The target was the bacterial protein Tlp homolog.

Target sequence: MKHNPDDRRDNAERIQKNIGATLRKMEAADELMAKTHDEKKERELREKNERREEALRGMRREIKEEAEYSRRQGKDPSGRE

Starting nanobody, numbered sequentially along the chain: QVQLVESGGGPVEAGGSLRLSCAASGRTSGIKSMAWFRQAPGKEREFLSVLILRVDIASIADSVKGRFTMSRDPAKITVYLQMNGLKPEDTAVYYCAASNSYDIGPNPPPSSFGDWGQGTQVTVSS

Backbone model:
Amino acid sequence: MKHNPDDRRDNAERIQKNIGATLRKMEAADELMAKTHDEKKERELREKNERREEALRGMRREIKEEAEYSRRQGKDPSGRE
Amino acid sequence: QVQLVESGGGPVEAGGSLRLSCAASGRTSGIKSMAWFRQAPGKEREFLSVLILRVDIASIADSVKGRFTMSRDPAKITVYLQMNGLKPEDTAVYYCAASNSYDIGPNPPPSSFGDWGQGTQVTVSS
Repeated sequence: MKHNPDDRRDNAERIQKNIGATLRKMEAADELMAKTHDEKKERELREKNERREEALRGMRREIKEEAEYSRRQGKDPSGRE
Repeated sequence: QVQLVESGGGPVEAGGSLRLSCAASGRTSGIKSMAWFRQAPGKEREFLSVLILRVDIASIADSVKGRFTMSRDPAKITVYLQMNGLKPEDTAVYYCAASNSYDIGPNPPPSSFGDWGQGTQVTVSS
């Protein structure tokens, strides 16, 4: 399946959607941890959120790299490839 | 129940810099994201930046990328907007906003935020 390799706007939007989805899952897990009295379930939810935080740090690096690329393309976000 | 107070606005010459601050107080434990907007006379509120507090992830509007940077205080619920290379068209009232949700998106509308500050005026002279 082919993707548009040079559409950096679609790539940034995809990264942002993934960040949002991950944060929603973390929010839901936080709510469950606050309500549960099952220590095993609480631990499992916490561990999942720890992995989600690591994924978010990776996406943060990708967003930062996207911003740096836009600056190198001429200081005008609308002028990107 | 959440109070947001902006500061750091004022007059500045074109090409200059300002750093805005927004301090949150009251029931701040539910705040998950904070944002900066601005509103020039006769225009709609314009999104500038949003930061997710838990993981310190910021998104900046394309119109101000490279000139504006959002950050937070690591110890308290305070966010900043560093504005460099200011132009007369940056003249506006700048607003801080807060949301109890991570589901904000990269270009959220004002309706995504339930708490707002009173705003601080930035005036850039040519």

All structures and changes in binding described here were predicted by computer, and none was measured in the lab.

In the first trial, the model indicated that S59G/S101E weakened the interface with the target. The binder's Ser59, in CDR2, had only grazed target Gln16, and its Ser101, in CDR3, had only grazed target Glu27. The variant could not be docked with confidence, so its new contacts were unknown. Glutamate at 101 may have been repelled by Glu27, and glycine may have loosened CDR2, but the two effects could not be separated.

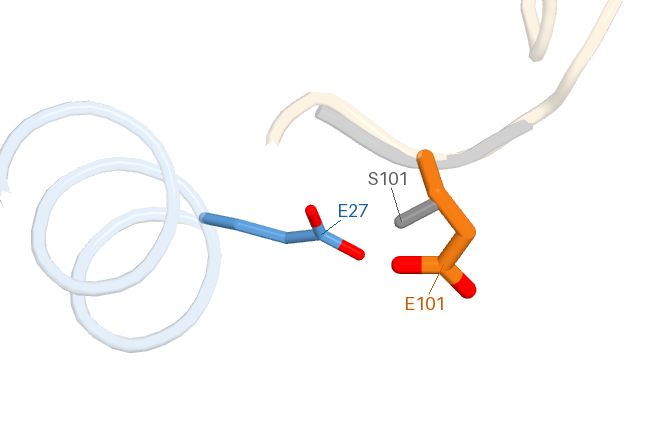
S101E beside target Glu27, with the variant laid onto the earlier pose, the old side chain in gray, the new one in orange and target residues in blue. Each close-up shows one of several predicted models, with close polar atoms joined by dashes; the discussion ignores those that don't recur across predictions.

I57Q/A58Y, computed against the running best (still the starting design), came out negative for binding. The binder's Ile57 in CDR2 had rested against target Ile19, Leu56 and Arg60, while neighboring Ala58 had no consistent contact. No reliable pose emerged for the variant. A polar glutamine was probably a poor match for that largely hydrophobic patch, although the added bulk of tyrosine at 58 could also have interfered.

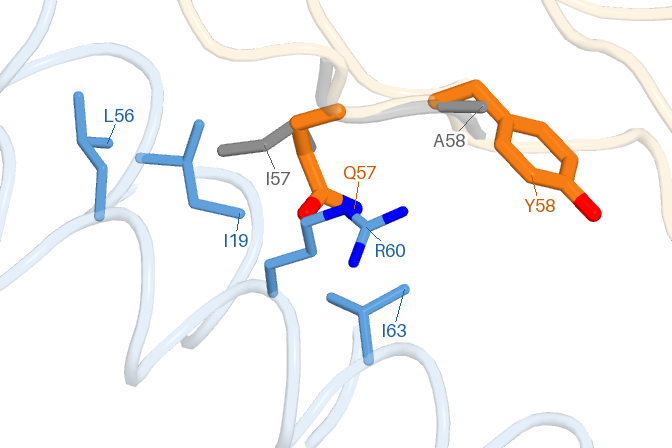
I57Q/A58Y laid onto the earlier pose, with target Ile19, Leu56, Arg60 and Ile63.

Under R54Y/I57E, predicted binding to the target was worse. The binder's Arg54, also in CDR2, had formed a salt bridge with target Glu53 and lain against target Met26. Tyrosine could not supply that positive charge, and glutamate at 57 put a negative one where isoleucine had met hydrophobic side chains. Either change might explain why the model found no convincing placement.

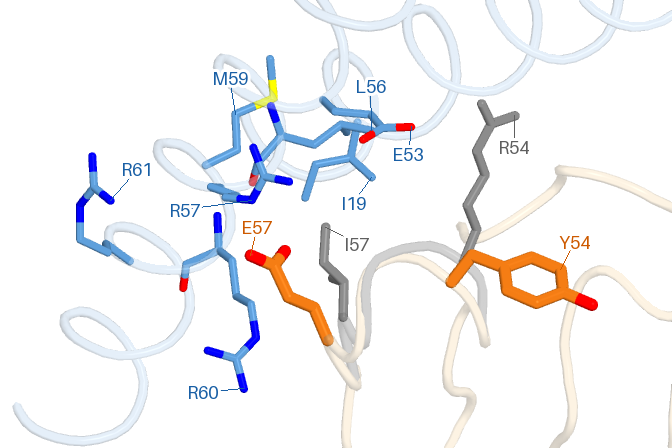
R54Y/I57E laid onto the earlier pose, with target residues including Ile19, Glu53, Leu56 and Arg60.

V55D/Y102T in the binder was expected to lower affinity for the target. Val55 in CDR2 had packed against target Glu53 and Leu56. Tyr102 in CDR3 had covered target Leu23 and made a backbone hydrogen bond with target Glu27. The variant's pose was uncertain, but both substitutions looked costly: aspartate brought a negative charge next to a glutamate and a leucine, and threonine offered far less surface than an aromatic ring.

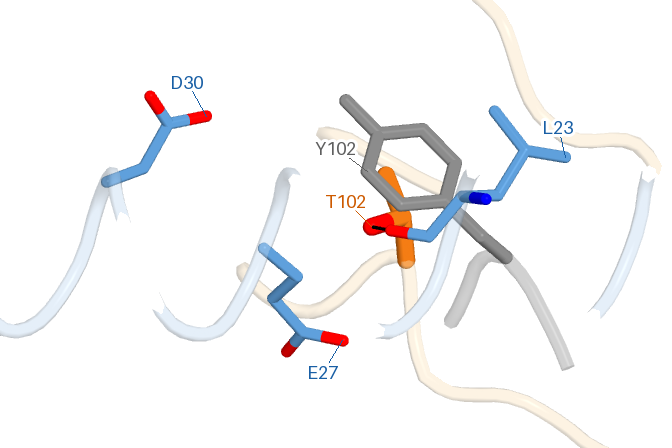
Y102T with target Leu23, Glu27 and Asp30.

According to the model, S59Q/D103Y strengthened the interface, and it became the running best. The binder's Asp103 in CDR3 had formed a salt bridge with target Arg24. Tyrosine gave up that charge pairing but still lay against Arg24 and also reached target Leu23. At binder position 59, a faint touch on target Gln16 became an equally faint one on target Ile19. The extra hydrophobic contact was a plausible source of the gain, though neither substitution was tested alone. The Arg24 salt bridge appeared dispensable.

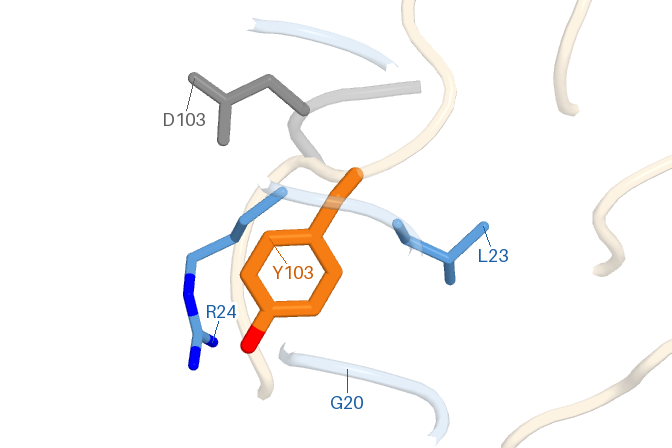
D103Y with target Gly20, Leu23 and Arg24, the old binder laid onto the new pose.

Against the new running best, the computed effect of I52T on binding was negative. The binder's Ile52 in CDR2 had packed against target Leu23, which threonine scarcely reached. Both side chains are branched near the backbone, but threonine is shorter and carries a hydroxyl. Because this substitution came alone, it gave fairly direct evidence that Leu23 was better served by a longer, nonpolar partner.

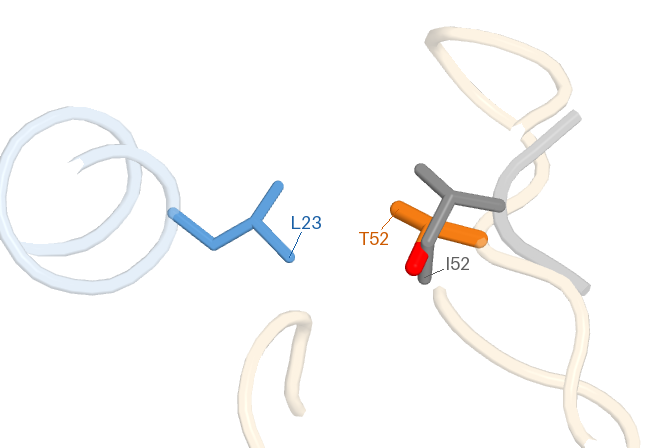
I52T with target Leu23.

Under A58Q, predicted binding was essentially unaffected, and the substitution was not kept. In the running best, the binder's Ala58 had brushed Arg80 and Glu81 at the target's C-terminus, whereas glutamine found no steady partner. Elsewhere, binder Arg54 gained a salt bridge with target Asp30, and binder Ser101 and Tyr102 gained a hydrogen bond and packing, respectively, with target Glu27. Binder Asp56 lost its packing and salt bridge with target Arg60. These shifts may have offset each other, with position 58 itself contributing little.

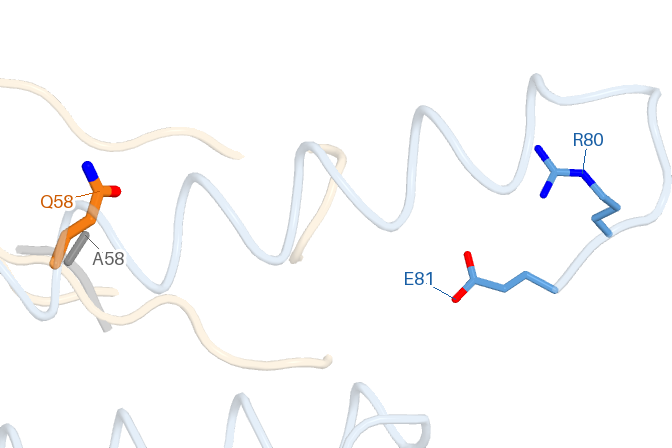
A58Q with target Arg80 and Glu81.

R54W/I57L was expected to lower affinity sharply. In the running best, the binder's Arg54 had made its salt bridge with target Glu53 and a backbone hydrogen bond with target Arg57, while its Ile57 still sat on target Ile19, Leu56 and Arg60. The variant had no trustworthy pose. Tryptophan removed the charge and added a wide, rigid ring, which seemed the more disruptive change. Leucine kept position 57 hydrophobic, but its different branching could also have spoiled the fit.

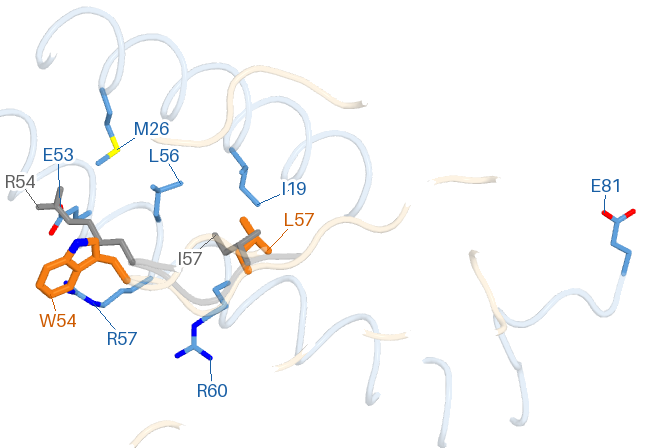
R54W/I57L with target residues including Ile19, Glu53, Leu56, Arg57 and Arg60.

The model had V55P weakening the interface. Proline kept the binder valine's contacts with target Glu53 and Leu56 and even added target Arg57. The losses fell on its neighbors: binder Asp56 lost its packing and salt bridge with target Arg60, and binder Ile57 no longer packed against that arginine either. Proline restricts the backbone and lacks an amide hydrogen, so it probably reshaped this stretch of CDR2 at a cost that outweighed the local gain.

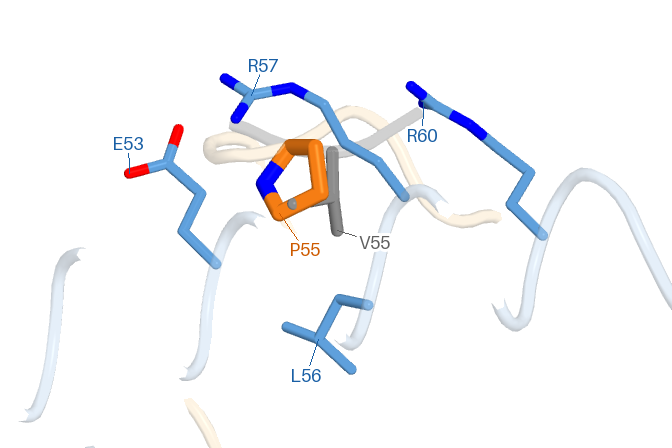
V55P with target Glu53, Leu56, Arg57 and Arg60.

Compared with the running best, R54Y/D56Y was computed to be unfavorable for binding. It removed oppositely charged binder residues that each had a partner: Arg54 had paired with target Glu53, and Asp56 had held target Arg60 through a salt bridge, packing and a backbone hydrogen bond. The model could not settle on a pose. Tyrosines apparently could not stand in for this charge complementarity, though the share due to each position was unknown.

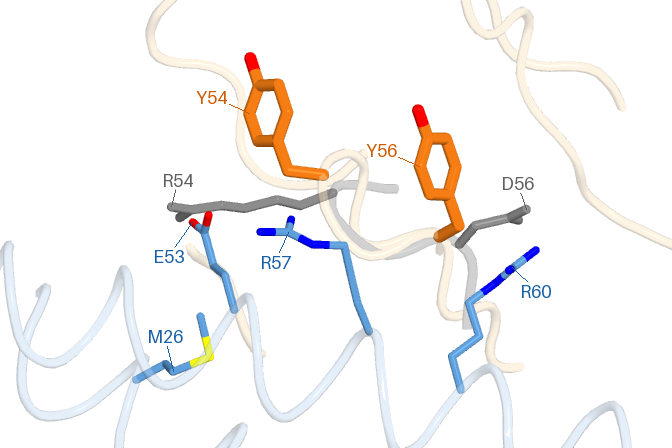
R54Y/D56Y with target Met26, Glu53, Arg57 and Arg60.

With Q59M, modelled binding stayed about the same, and glutamine was retained. The binder's Gln59 had just reached target Ile19, and methionine made similarly slight contact with target Gln16 and Leu23. Since polar and nonpolar side chains of similar length fared alike, this position probably lay at the rim of the interface.

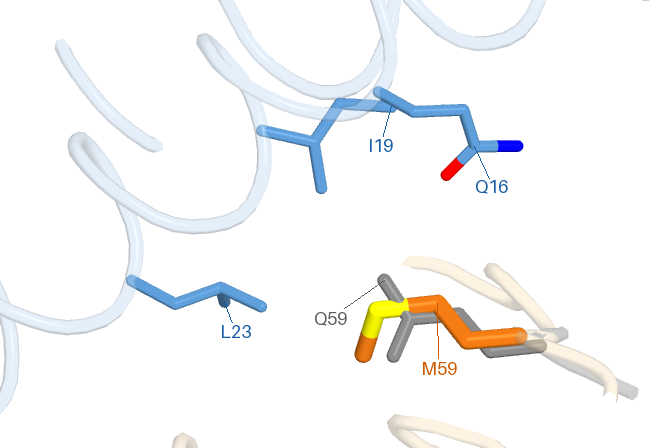
Q59M with target Gln16, Ile19 and Leu23.

I104Y was expected to raise affinity greatly, and it became the running best. The binder's Ile104 in CDR3 had made no lasting contact with the target. Tyrosine packed against target Gln16, Ile19 and Leu23 and formed a hydrogen bond with Gln16. Its long ring and polar tip seemed well suited to a helix face where hydrophobic residues adjoined an amide. The rest of the loop adjusted, with binder Tyr102 gaining packing on target Glu27 and binder Tyr103 withdrawing from target Leu23 and Arg24. As the only substitution in this trial, I104Y could be credited with the gain.

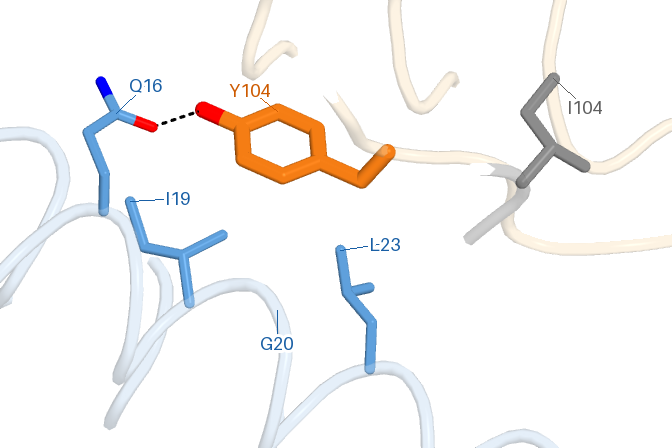
I104Y with target Gln16, Ile19, Gly20 and Leu23, the old binder laid onto the new pose.

The model indicated that I57M/Y102D severely weakened the interface. The binder's Tyr102 had by then spanned target Leu23, Met26 and Glu27, and its Ile57 had remained against target Ile19, Leu56 and Arg60. No dependable complex was predicted for the variant. Aspartate removed the ring and would have placed a negative charge near target Glu27 and Asp30, a likely source of repulsion. Methionine, more flexible than isoleucine, may have added to the loss.

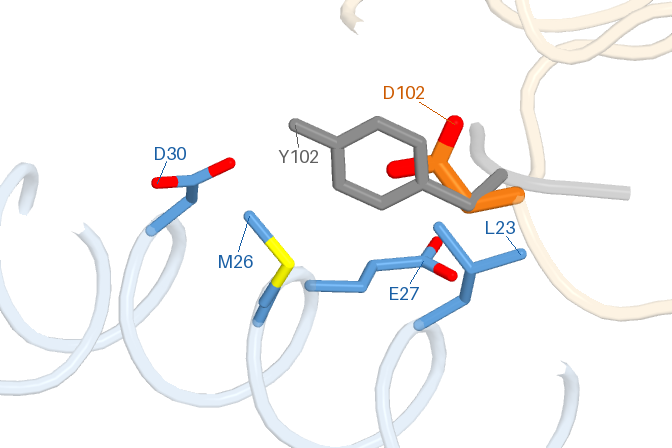
Y102D with target Leu23, Met26, Glu27 and Asp30.

R54K/Y104N, computed against the running best, was negative for binding. The binder's Lys54 preserved the packing and salt bridge with target Glu53, but lacked arginine's contact with target Met26 and the backbone hydrogen bond with target Arg57. Binder Asn104 kept none of tyrosine's contacts with target Gln16, Ile19 and Leu23. The pose shifted, bringing binder Tyr103 back onto target Arg24 while binder Tyr102 lost its packing on target Glu27. Given the earlier effect of I104Y, losing that ring was the likelier cause.

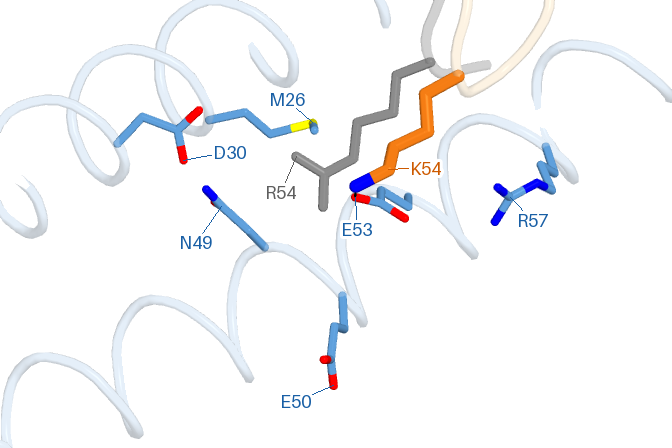
R54K with target residues including Met26, Asp30, Glu53 and Arg57.

Under I52W/I57F, predicted binding was far worse. The binder's Ile52 had sat against target Leu23, and its Ile57 against target Ile19, Leu56 and Arg60. The variant could not be placed with any assurance. Both replacements were hydrophobic but considerably larger, so crowding was a reasonable explanation: rings at positions already in close contact may have held CDR2 away from the target. Whether either would have fitted alone was not tested.

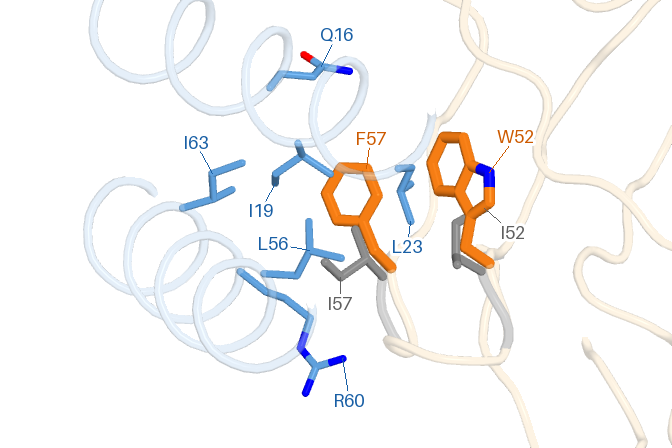
I52W/I57F with target residues including Ile19, Leu23, Leu56 and Arg60.

R54K/Y103S was expected to raise affinity, and it became the running best. The binder's Lys54 again kept the packing and salt bridge with target Glu53 while giving up arginine's contacts with target Met26 and Arg57. At binder position 103, neither the outgoing tyrosine nor the serine had a steady target contact. The contacts therefore did not explain the gain, and it could not be assigned to either substitution. The result did show that lysine was tolerated at 54, supporting the inference that Y104N had caused the earlier loss.

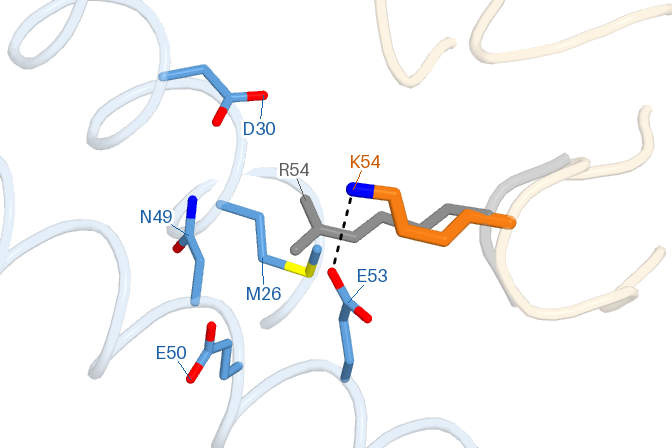
R54K with target residues including Met26, Asp30, Glu50 and Glu53.

That design was the best overall. It differed from the start by R54K/S59Q/D103S/I104Y, had a confidently modelled interface and was predicted to bind far better.

Final sequence: QVQLVESGGGPVEAGGSLRLSCAASGRTSGIKSMAWFRQAPGKEREFLSVLILKVDIAQIADSVKGRFTMSRDPAKITVYLQMNGLKPEDTAVYYCAASNSYSYGPNPPPSSFGDWGQGTQVTVSS

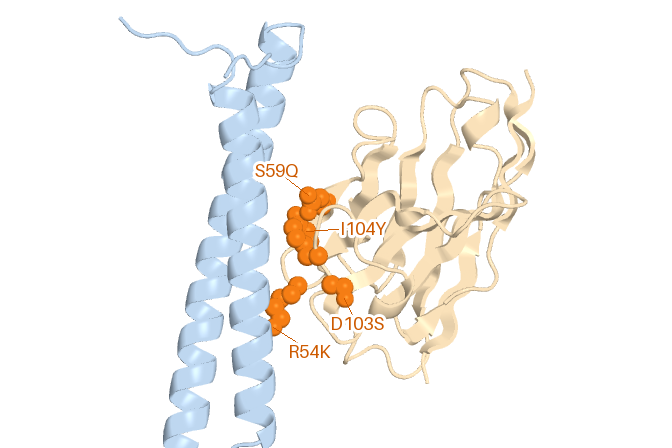
The whole final complex, with the target in pale blue, the binder in pale orange and the side chains that differ from the start as orange spheres.

Overall, the predictions favored a binder that covered the target's helical hydrophobic patch of Ile19, Leu23, Met26 and Leu56 and matched the charges around it. In CDR3, they favored tyrosine at 104, packing on target Ile19 and Leu23 and hydrogen bonding to target Gln16, and tyrosine at 102, lying across target Leu23, Met26 and Glu27. In CDR2, they favored medium-sized, branched hydrophobic residues: Ile52 against target Leu23, Val55 against target Leu56, and Ile57 against target Ile19, Leu56 and Arg60. The preferred charges were lysine or arginine at binder 54 for target Glu53 and aspartate at binder 56 for target Arg60. Lys32 in the binder's CDR1 also formed salt bridges with target Glu27 and Asp30 in the final model, though it was never varied. Binder positions 58, 59 and 103 appeared more permissive.

The predictions argued most directly against threonine at binder 52 and proline at 55. On the less certain evidence of paired substitutions, they also disfavored aromatic rings at 52, 54 or 56, any of the tested replacements for Ile57, small polar residues at 102 or 104, and acidic residues at 55, 101 or 102, where the binder faced the target's own acidic side chains.